Mutations in a nanobody directed against an archaeal antibiotic biosynthesis monooxygenase

The target was an antibiotic biosynthesis monooxygenase from Euryarchaeota, possibly a single domain of the protein, with the sequence: MGEDTIFSIGEWTVTPGKEKVFLEKWRDFSQWSLNHINGGRWVYVVQDRERPNKFISFGIWESAEDYAAWRHSTKFKSAFAEFGNLCDKVEYSTSTEVLHRYR

The starting nanobody, numbered sequentially along its chain, was: QVQLQESGGGLVQAGGSLRLSCAASGRTFSLRAMGWFRQAPGKEREFVAAVYLRLGFTYNADSVKGRFTISRDNAKNTVSLQMNSLKPEDTAVYYCAATESYVLKEKAFDYWGQGTQVTVSS

Folding the sequences together gives this model.
């Protein structure tokens, strides 16, 4: 079907008033991720249009190996805890791409 | 609906080691992290270390990095805290705690053990 493209998905309910700091740290972490993991292609962070403290993050990785290199890095481990300290709730999952369409 | 049971506390001389253990029972499938907090006399309870159960990695407070190692055993619902190079400042009641969230703030922890005393003599 598709390739072994891996999506890392985080759902972040940021403590009200900490949204700016959260985004600043995400910008830094995403830049590190793309600079240090060759198979990291895209990072998106989106904000809920009606609940401004709710964000969803997407990391797109070319392979399970690239995802594993990122996920087990010292940087990921420290960043994950730091993001959680800015949040009231965090959910996290990984998924394999099964369908995409291009224009 | 999760119960936590600590073991392994006690009295030890400075420089010594102790190993704490915590077993979770009940509806443990929903747990996302387990770890340890401590409270010294006259101080607020502070975070020590935790394991992200489903993610499989650990996070330690700066004050114990290099000296304490948290691990989970093969049962997935038991965590241990190996405390090496103990100092009198480590004297505290140590509480096992568990949460259904990936947030390691004290208020995010839903379940608590009764605590075990660790006393480090000089």

All structures and binding outcomes described here came from computational prediction, and none was measured.

The first variant carried glycine in place of Ser101, in CDR3 of the nanobody, and was predicted to bind far more weakly than the starting design. The serine had only grazed Lys89 and Val90 on a strand of the target, yet the glycine variant could not be placed with confidence. So light a contact did not explain the loss, although the flexibility of glycine may have unsettled the loop. The starting design remained the template for further mutation.

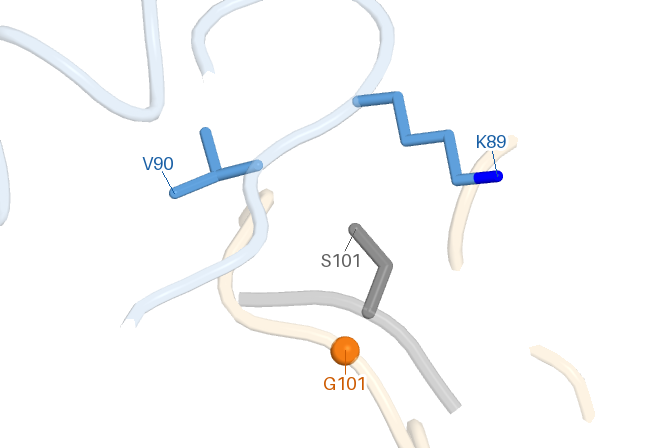
Glycine (orange) in place of Ser101 (gray), with target residues Lys89 and Val90 in blue. Throughout, dashed lines are the polar contacts of just the one model drawn; some don't hold up in repeat predictions, and the text doesn't count them.

Methionine in place of Phe57, in CDR2, was predicted to strengthen binding. Both side chains lay against Phe76, Lys77 and Phe80 on a helix of the target, but the neighboring contacts changed. The backbone of nanobody Thr58 gained a hydrogen bond to target Lys77, and nanobody Tyr59 now packed against that lysine and bonded to its backbone, while nanobody Lys105 lost a salt bridge to target Asp88. The flexible methionine may have let CDR2 settle closer to the helix while keeping a hydrophobic contact. This variant became the template.

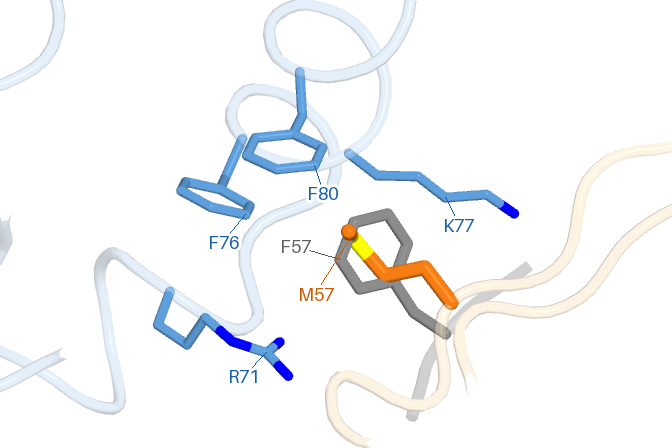
Methionine in place of Phe57, with target residues Arg71, Phe76, Lys77 and Phe80.

With leucine in place of Lys105, in CDR3, predicted affinity fell sharply. In the template, the lysine rested against target Asn85 and formed hydrogen bonds to the backbone of Asn85 and Cys87, where a helix gives way to a loop. The variant had no reliable binding pose. Leucine would have removed a possible repulsion from nearby target Lys18, but its side chain cannot donate hydrogen bonds, and these probably mattered more. Lys105 was retained.

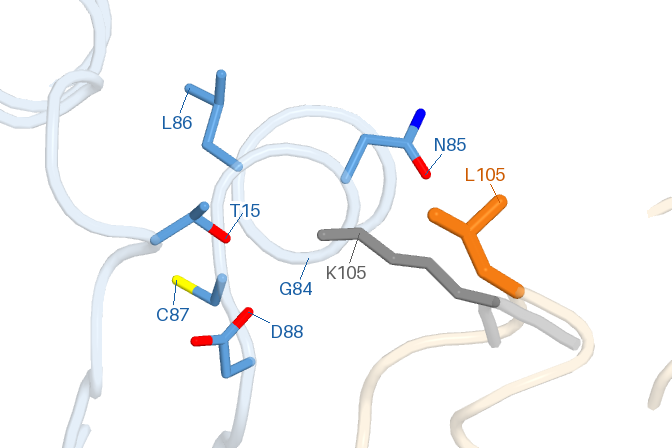
Leucine in place of Lys105, laid onto the template's pose, with target Thr15 and Gly84 through Asp88.

Valine in place of Leu55, in CDR2, was predicted to weaken binding greatly. The leucine had packed against target Arg71, Phe80 and Tyr92, with its backbone hydrogen-bonded to Arg71, whereas no dependable arrangement emerged for the valine variant. Valine is also hydrophobic, but it is shorter and branches next to the backbone, so it may have failed to reach the aromatic rings or strained the loop. The template kept its leucine.

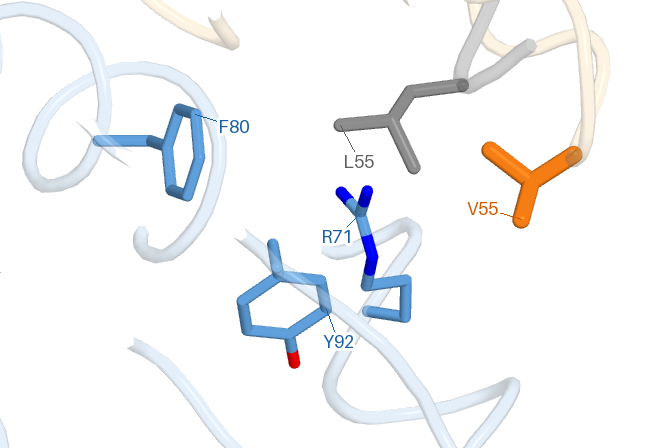
Valine in place of Leu55, with target residues Arg71, Phe80 and Tyr92.

A variant with alanine in place of Asp110, also in the nanobody's loops but within CDR3, showed essentially unchanged predicted affinity. Neither residue made a lasting contact with the target, which suggested that the negative charge here contributed little to recognition. The mutation was not carried forward.

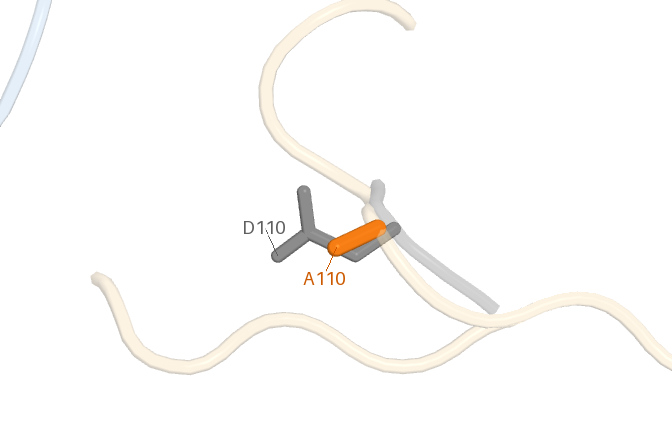
Alanine in place of Asp110, with no target residue near enough to be drawn.

Histidine in place of Lys105 gave a nanobody that was predicted to bind much more weakly. The lysine's hydrogen bonds to the backbone of target Asn85 and Cys87 gave way to an uncertain pose. Histidine can donate hydrogen bonds, but it is shorter, more rigid and mostly uncharged at neutral pH, so polarity alone was apparently insufficient. The template was unchanged.

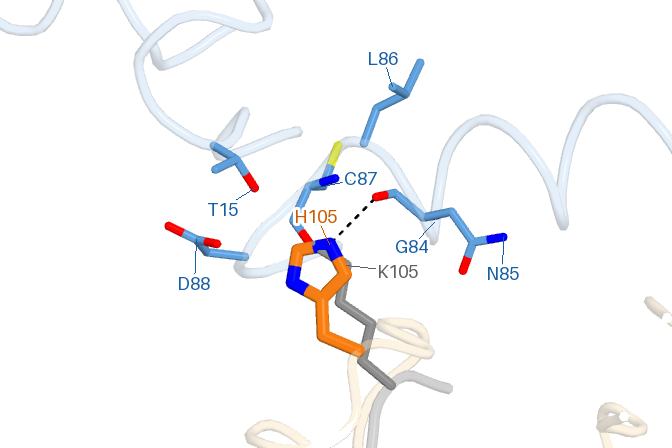
Histidine in place of Lys105, with target Thr15 and Gly84 through Asp88.

Predicted affinity fell with arginine in place of Lys105, though less steeply than with leucine or histidine. Arginine preserved the packing on target Asn85 and the backbone bonds to Asn85 and Cys87. It also formed a salt bridge with target Asp88 and no longer showed the close approach to target Lys18. These apparently favorable contacts did not account for the decline. A long, positively charged side chain seemed sufficient to hold the pose, but the broad guanidinium group may have fitted less well than the compact amine of lysine, which stayed in the template.

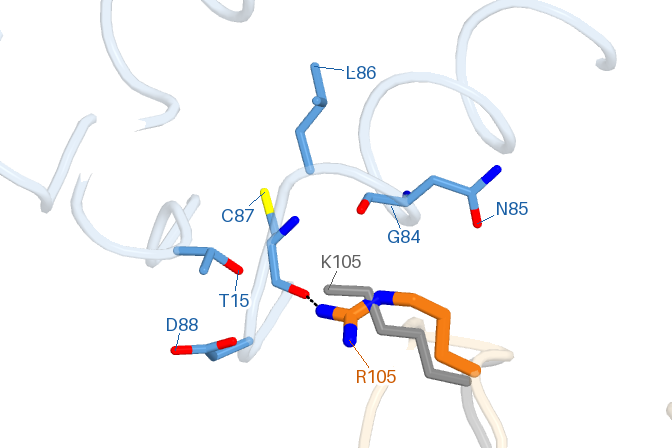
Arginine in place of Lys105, with target Thr15 and Gly84 through Asp88.

Tyrosine in place of Lys105 was predicted to weaken binding severely. No trustworthy complex was obtained, so nothing could be seen to replace the lysine's bonds to target Asn85 and Cys87. A neutral hydroxyl on a bulky ring was probably a poor substitute for a charged amine that can serve several backbone carbonyls at once. This variant was set aside.

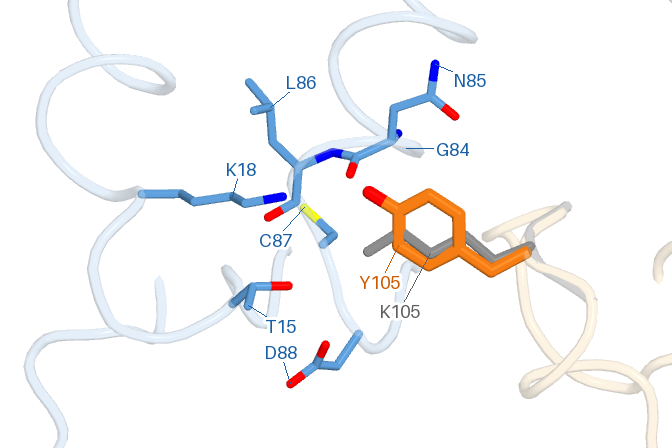
Tyrosine in place of Lys105, laid onto the template's pose, with target Thr15, Lys18 and Gly84 through Asp88.

When CDR3 carried leucine in place of Tyr102, predicted affinity dropped steeply. The tyrosine had spanned two elements of the target, touching Phe80 on the helix and Val90, Glu91 and Tyr92 on the strand, with a main-chain hydrogen bond to Val90. Leucine still packed along the strand but lost both Phe80 and that bond, and nanobody Ser101 lost its own bond to the Val90 backbone. The aromatic ring thus appeared to bridge helix and strand while positioning the loop for hydrogen bonding. Tyr102 was kept.

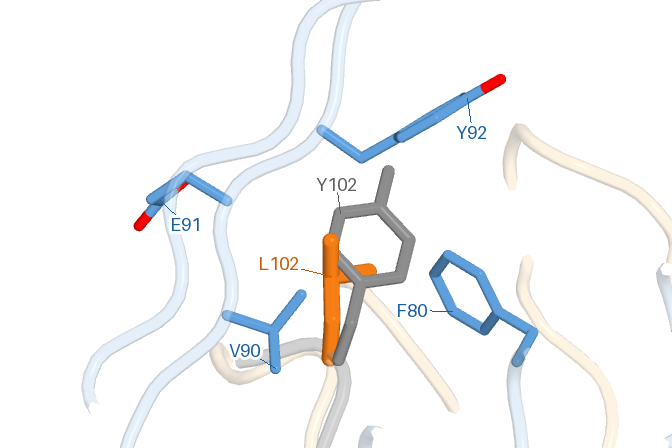
Leucine in place of Tyr102, with target residues Phe80, Val90, Glu91 and Tyr92.

The variant with phenylalanine in place of Tyr59, in CDR2, was predicted to bind far more weakly. Tyr59 had lain against target Lys77 and Ala81 and formed a hydrogen bond to the Lys77 backbone, whereas the variant's placement was unresolved. Since the two residues differ only by a hydroxyl, that group and its hydrogen bond were the likeliest source of the difference. The template retained tyrosine.

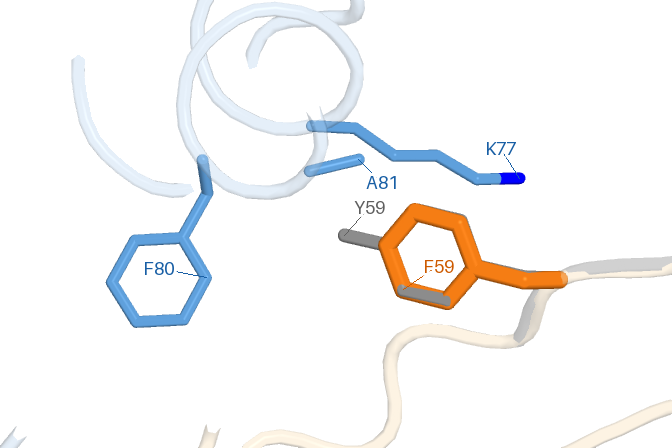
Phenylalanine in place of Tyr59, laid onto the template's pose, with target residues Lys77, Phe80 and Ala81.

Lysine in place of Val103, in CDR3, was predicted to weaken binding. The valine had packed on target Cys87, Lys89 and Val90. The lysine instead touched Asn85, hydrogen-bonded to Thr15 and formed a salt bridge with Asp88, while the backbone of nanobody Leu104 gained a bond to target Asn85. Elsewhere, nanobody Leu55 lost its packing on target Arg71 and Tyr92, and nanobody Ser101 lost its bond to target Val90. The new charge seemed to have drawn the nanobody toward the polar site used by Lys105, at the expense of established contacts. Val103 remained.

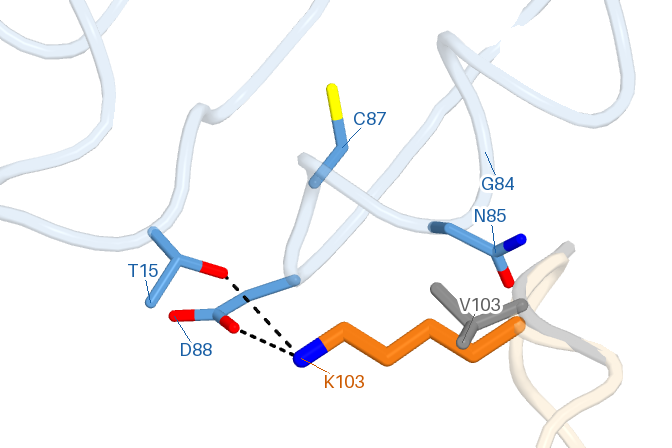
Lysine in place of Val103, with the template laid onto the variant's pose, beside target residues Thr15, Gly84, Asn85, Cys87 and Asp88.

A large fall in predicted affinity accompanied lysine in place of Ser101. In this template the serine hydrogen-bonded to the backbone of target Val90. Lysine made no persistent contact, and nanobody Val103 also lost its packing on target Cys87. Taken with the glycine variant of the starting design, this suggested that the position needed a small polar side chain to keep the loop seated against the strand. Serine was retained.

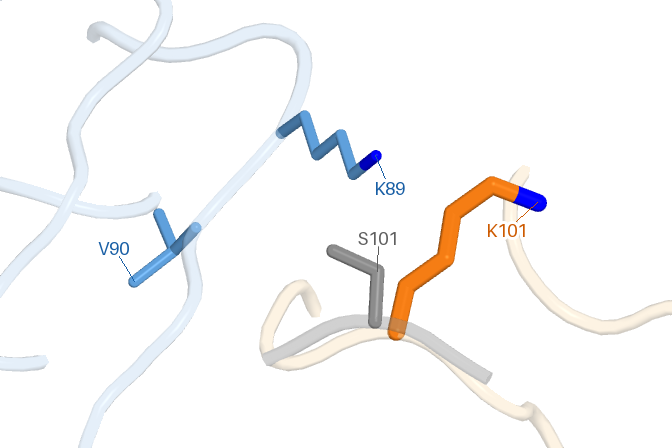
Lysine in place of Ser101, with target residues Lys89 and Val90.

Alanine in place of Lys105 was predicted to weaken binding greatly. A methyl group could not supply the lysine's bonds to target Asn85 and Cys87, and the variant adopted no well-defined pose. Because alanine adds no bulk, crowding was unlikely to be the sole explanation for the losses at this position, and the lysine itself appeared to act as an anchor. The template stood.

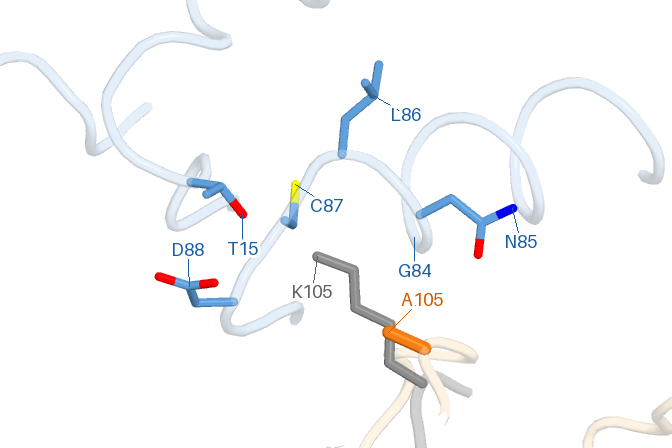
Alanine in place of Lys105, with target Thr15 and Gly84 through Asp88.

Serine in place of Gly56, in CDR2, left predicted affinity about where it was. Both residues merely brushed target Arg71, so the small added side chain seemed to be accommodated without gaining a useful interaction. The mutation was not adopted.

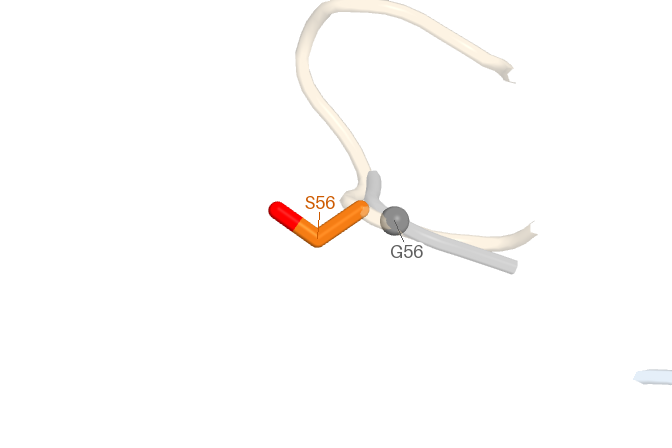
Serine in place of Gly56, with no target residue near enough to be drawn.

With serine in place of Thr99, near the start of CDR3, the nanobody was predicted to bind more tightly. Neither residue was in sustained contact with the target, so the contacts offered no explanation. Removing a methyl group at the base of the loop may have eased it into its bound shape, but this was conjecture. The variant, which also carried Met57, became the template.

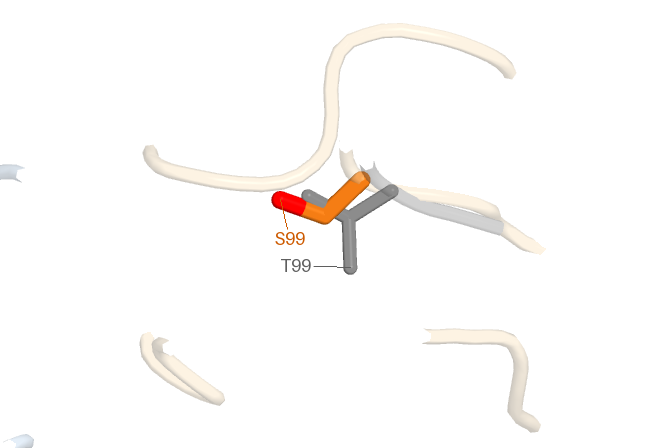
Serine in place of Thr99, with no target residue near enough to be drawn.

Asparagine in place of Met57 lowered predicted affinity. It formed a hydrogen bond to target Arg71 but gave up the methionine's packing on Phe76, Lys77 and Phe80. This largely nonpolar face of the helix apparently rewarded hydrophobic coverage, which both methionine and phenylalanine had provided, more than a polar contact at its edge. Met57 was kept.

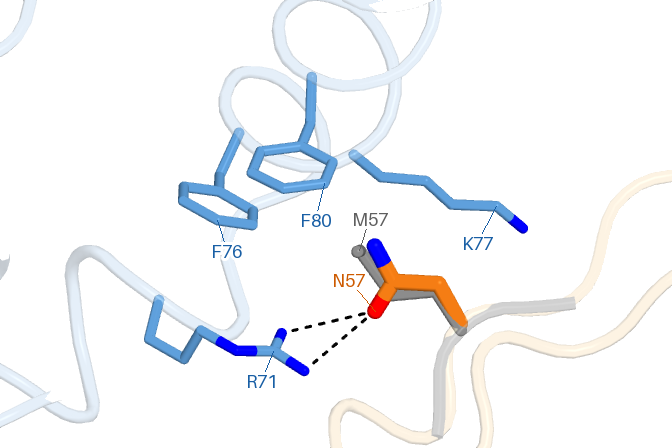
Asparagine in place of Met57, with target residues Arg71, Phe76, Lys77 and Phe80.

The best design combined methionine in place of Phe57 with serine in place of Thr99. It was predicted to bind far more tightly than the starting nanobody, although its modelled interface was only moderately confident. Its sequence was: QVQLQESGGGLVQAGGSLRLSCAASGRTFSLRAMGWFRQAPGKEREFVAAVYLRLGMTYNADSVKGRFTISRDNAKNTVSLQMNSLKPEDTAVYYCAASESYVLKEKAFDYWGQGTQVTVSS

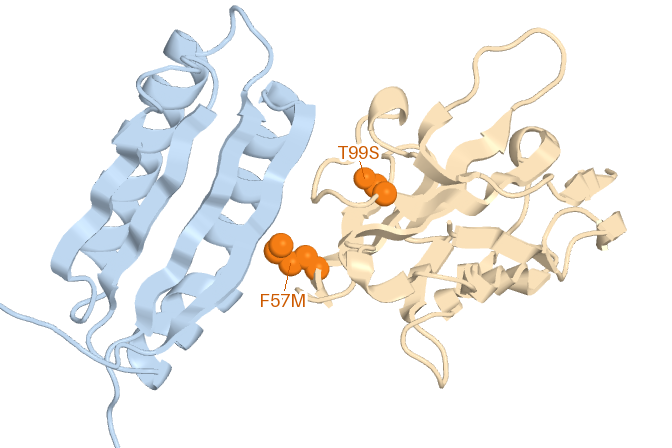
The final complex, with the target in pale blue, the nanobody in pale orange and the mutated side chains at positions 57 and 99 as orange spheres.

Overall, the predictions favored a binder that covered the target's helix around Phe80 and the adjoining strand around Val90. On the helical side, they favored leucine at nanobody position 55 against target Arg71, Phe80 and Tyr92, a flexible hydrophobic methionine at 57, and tyrosine at 59 with its hydroxyl available to the backbone of target Lys77. Along the strand, they favored serine at 101, an aromatic tyrosine at 102 reaching across to the helix, and a compact nonpolar valine at 103. Lysine at 105, bonded to target Thr15 and the backbone of Asn85 and Cys87, was preferred to every replacement tried. Nanobody Tyr52 also packed on target Phe80, and nanobody Arg32 formed a salt bridge with target Glu91 in the final model, but neither was varied.

Outside the main contacts, serine was preferred to threonine at 99, and positions 56 and 110 tolerated the mutations tried. The predictions argued against shortening Leu55, removing the ring of Tyr102 or the hydroxyl of Tyr59, placing glycine or lysine at 101, and putting an uncharged residue at 105. They also disfavored trading the hydrophobic packing at 57 or 103 for polar contacts, even when these included a new hydrogen bond or salt bridge.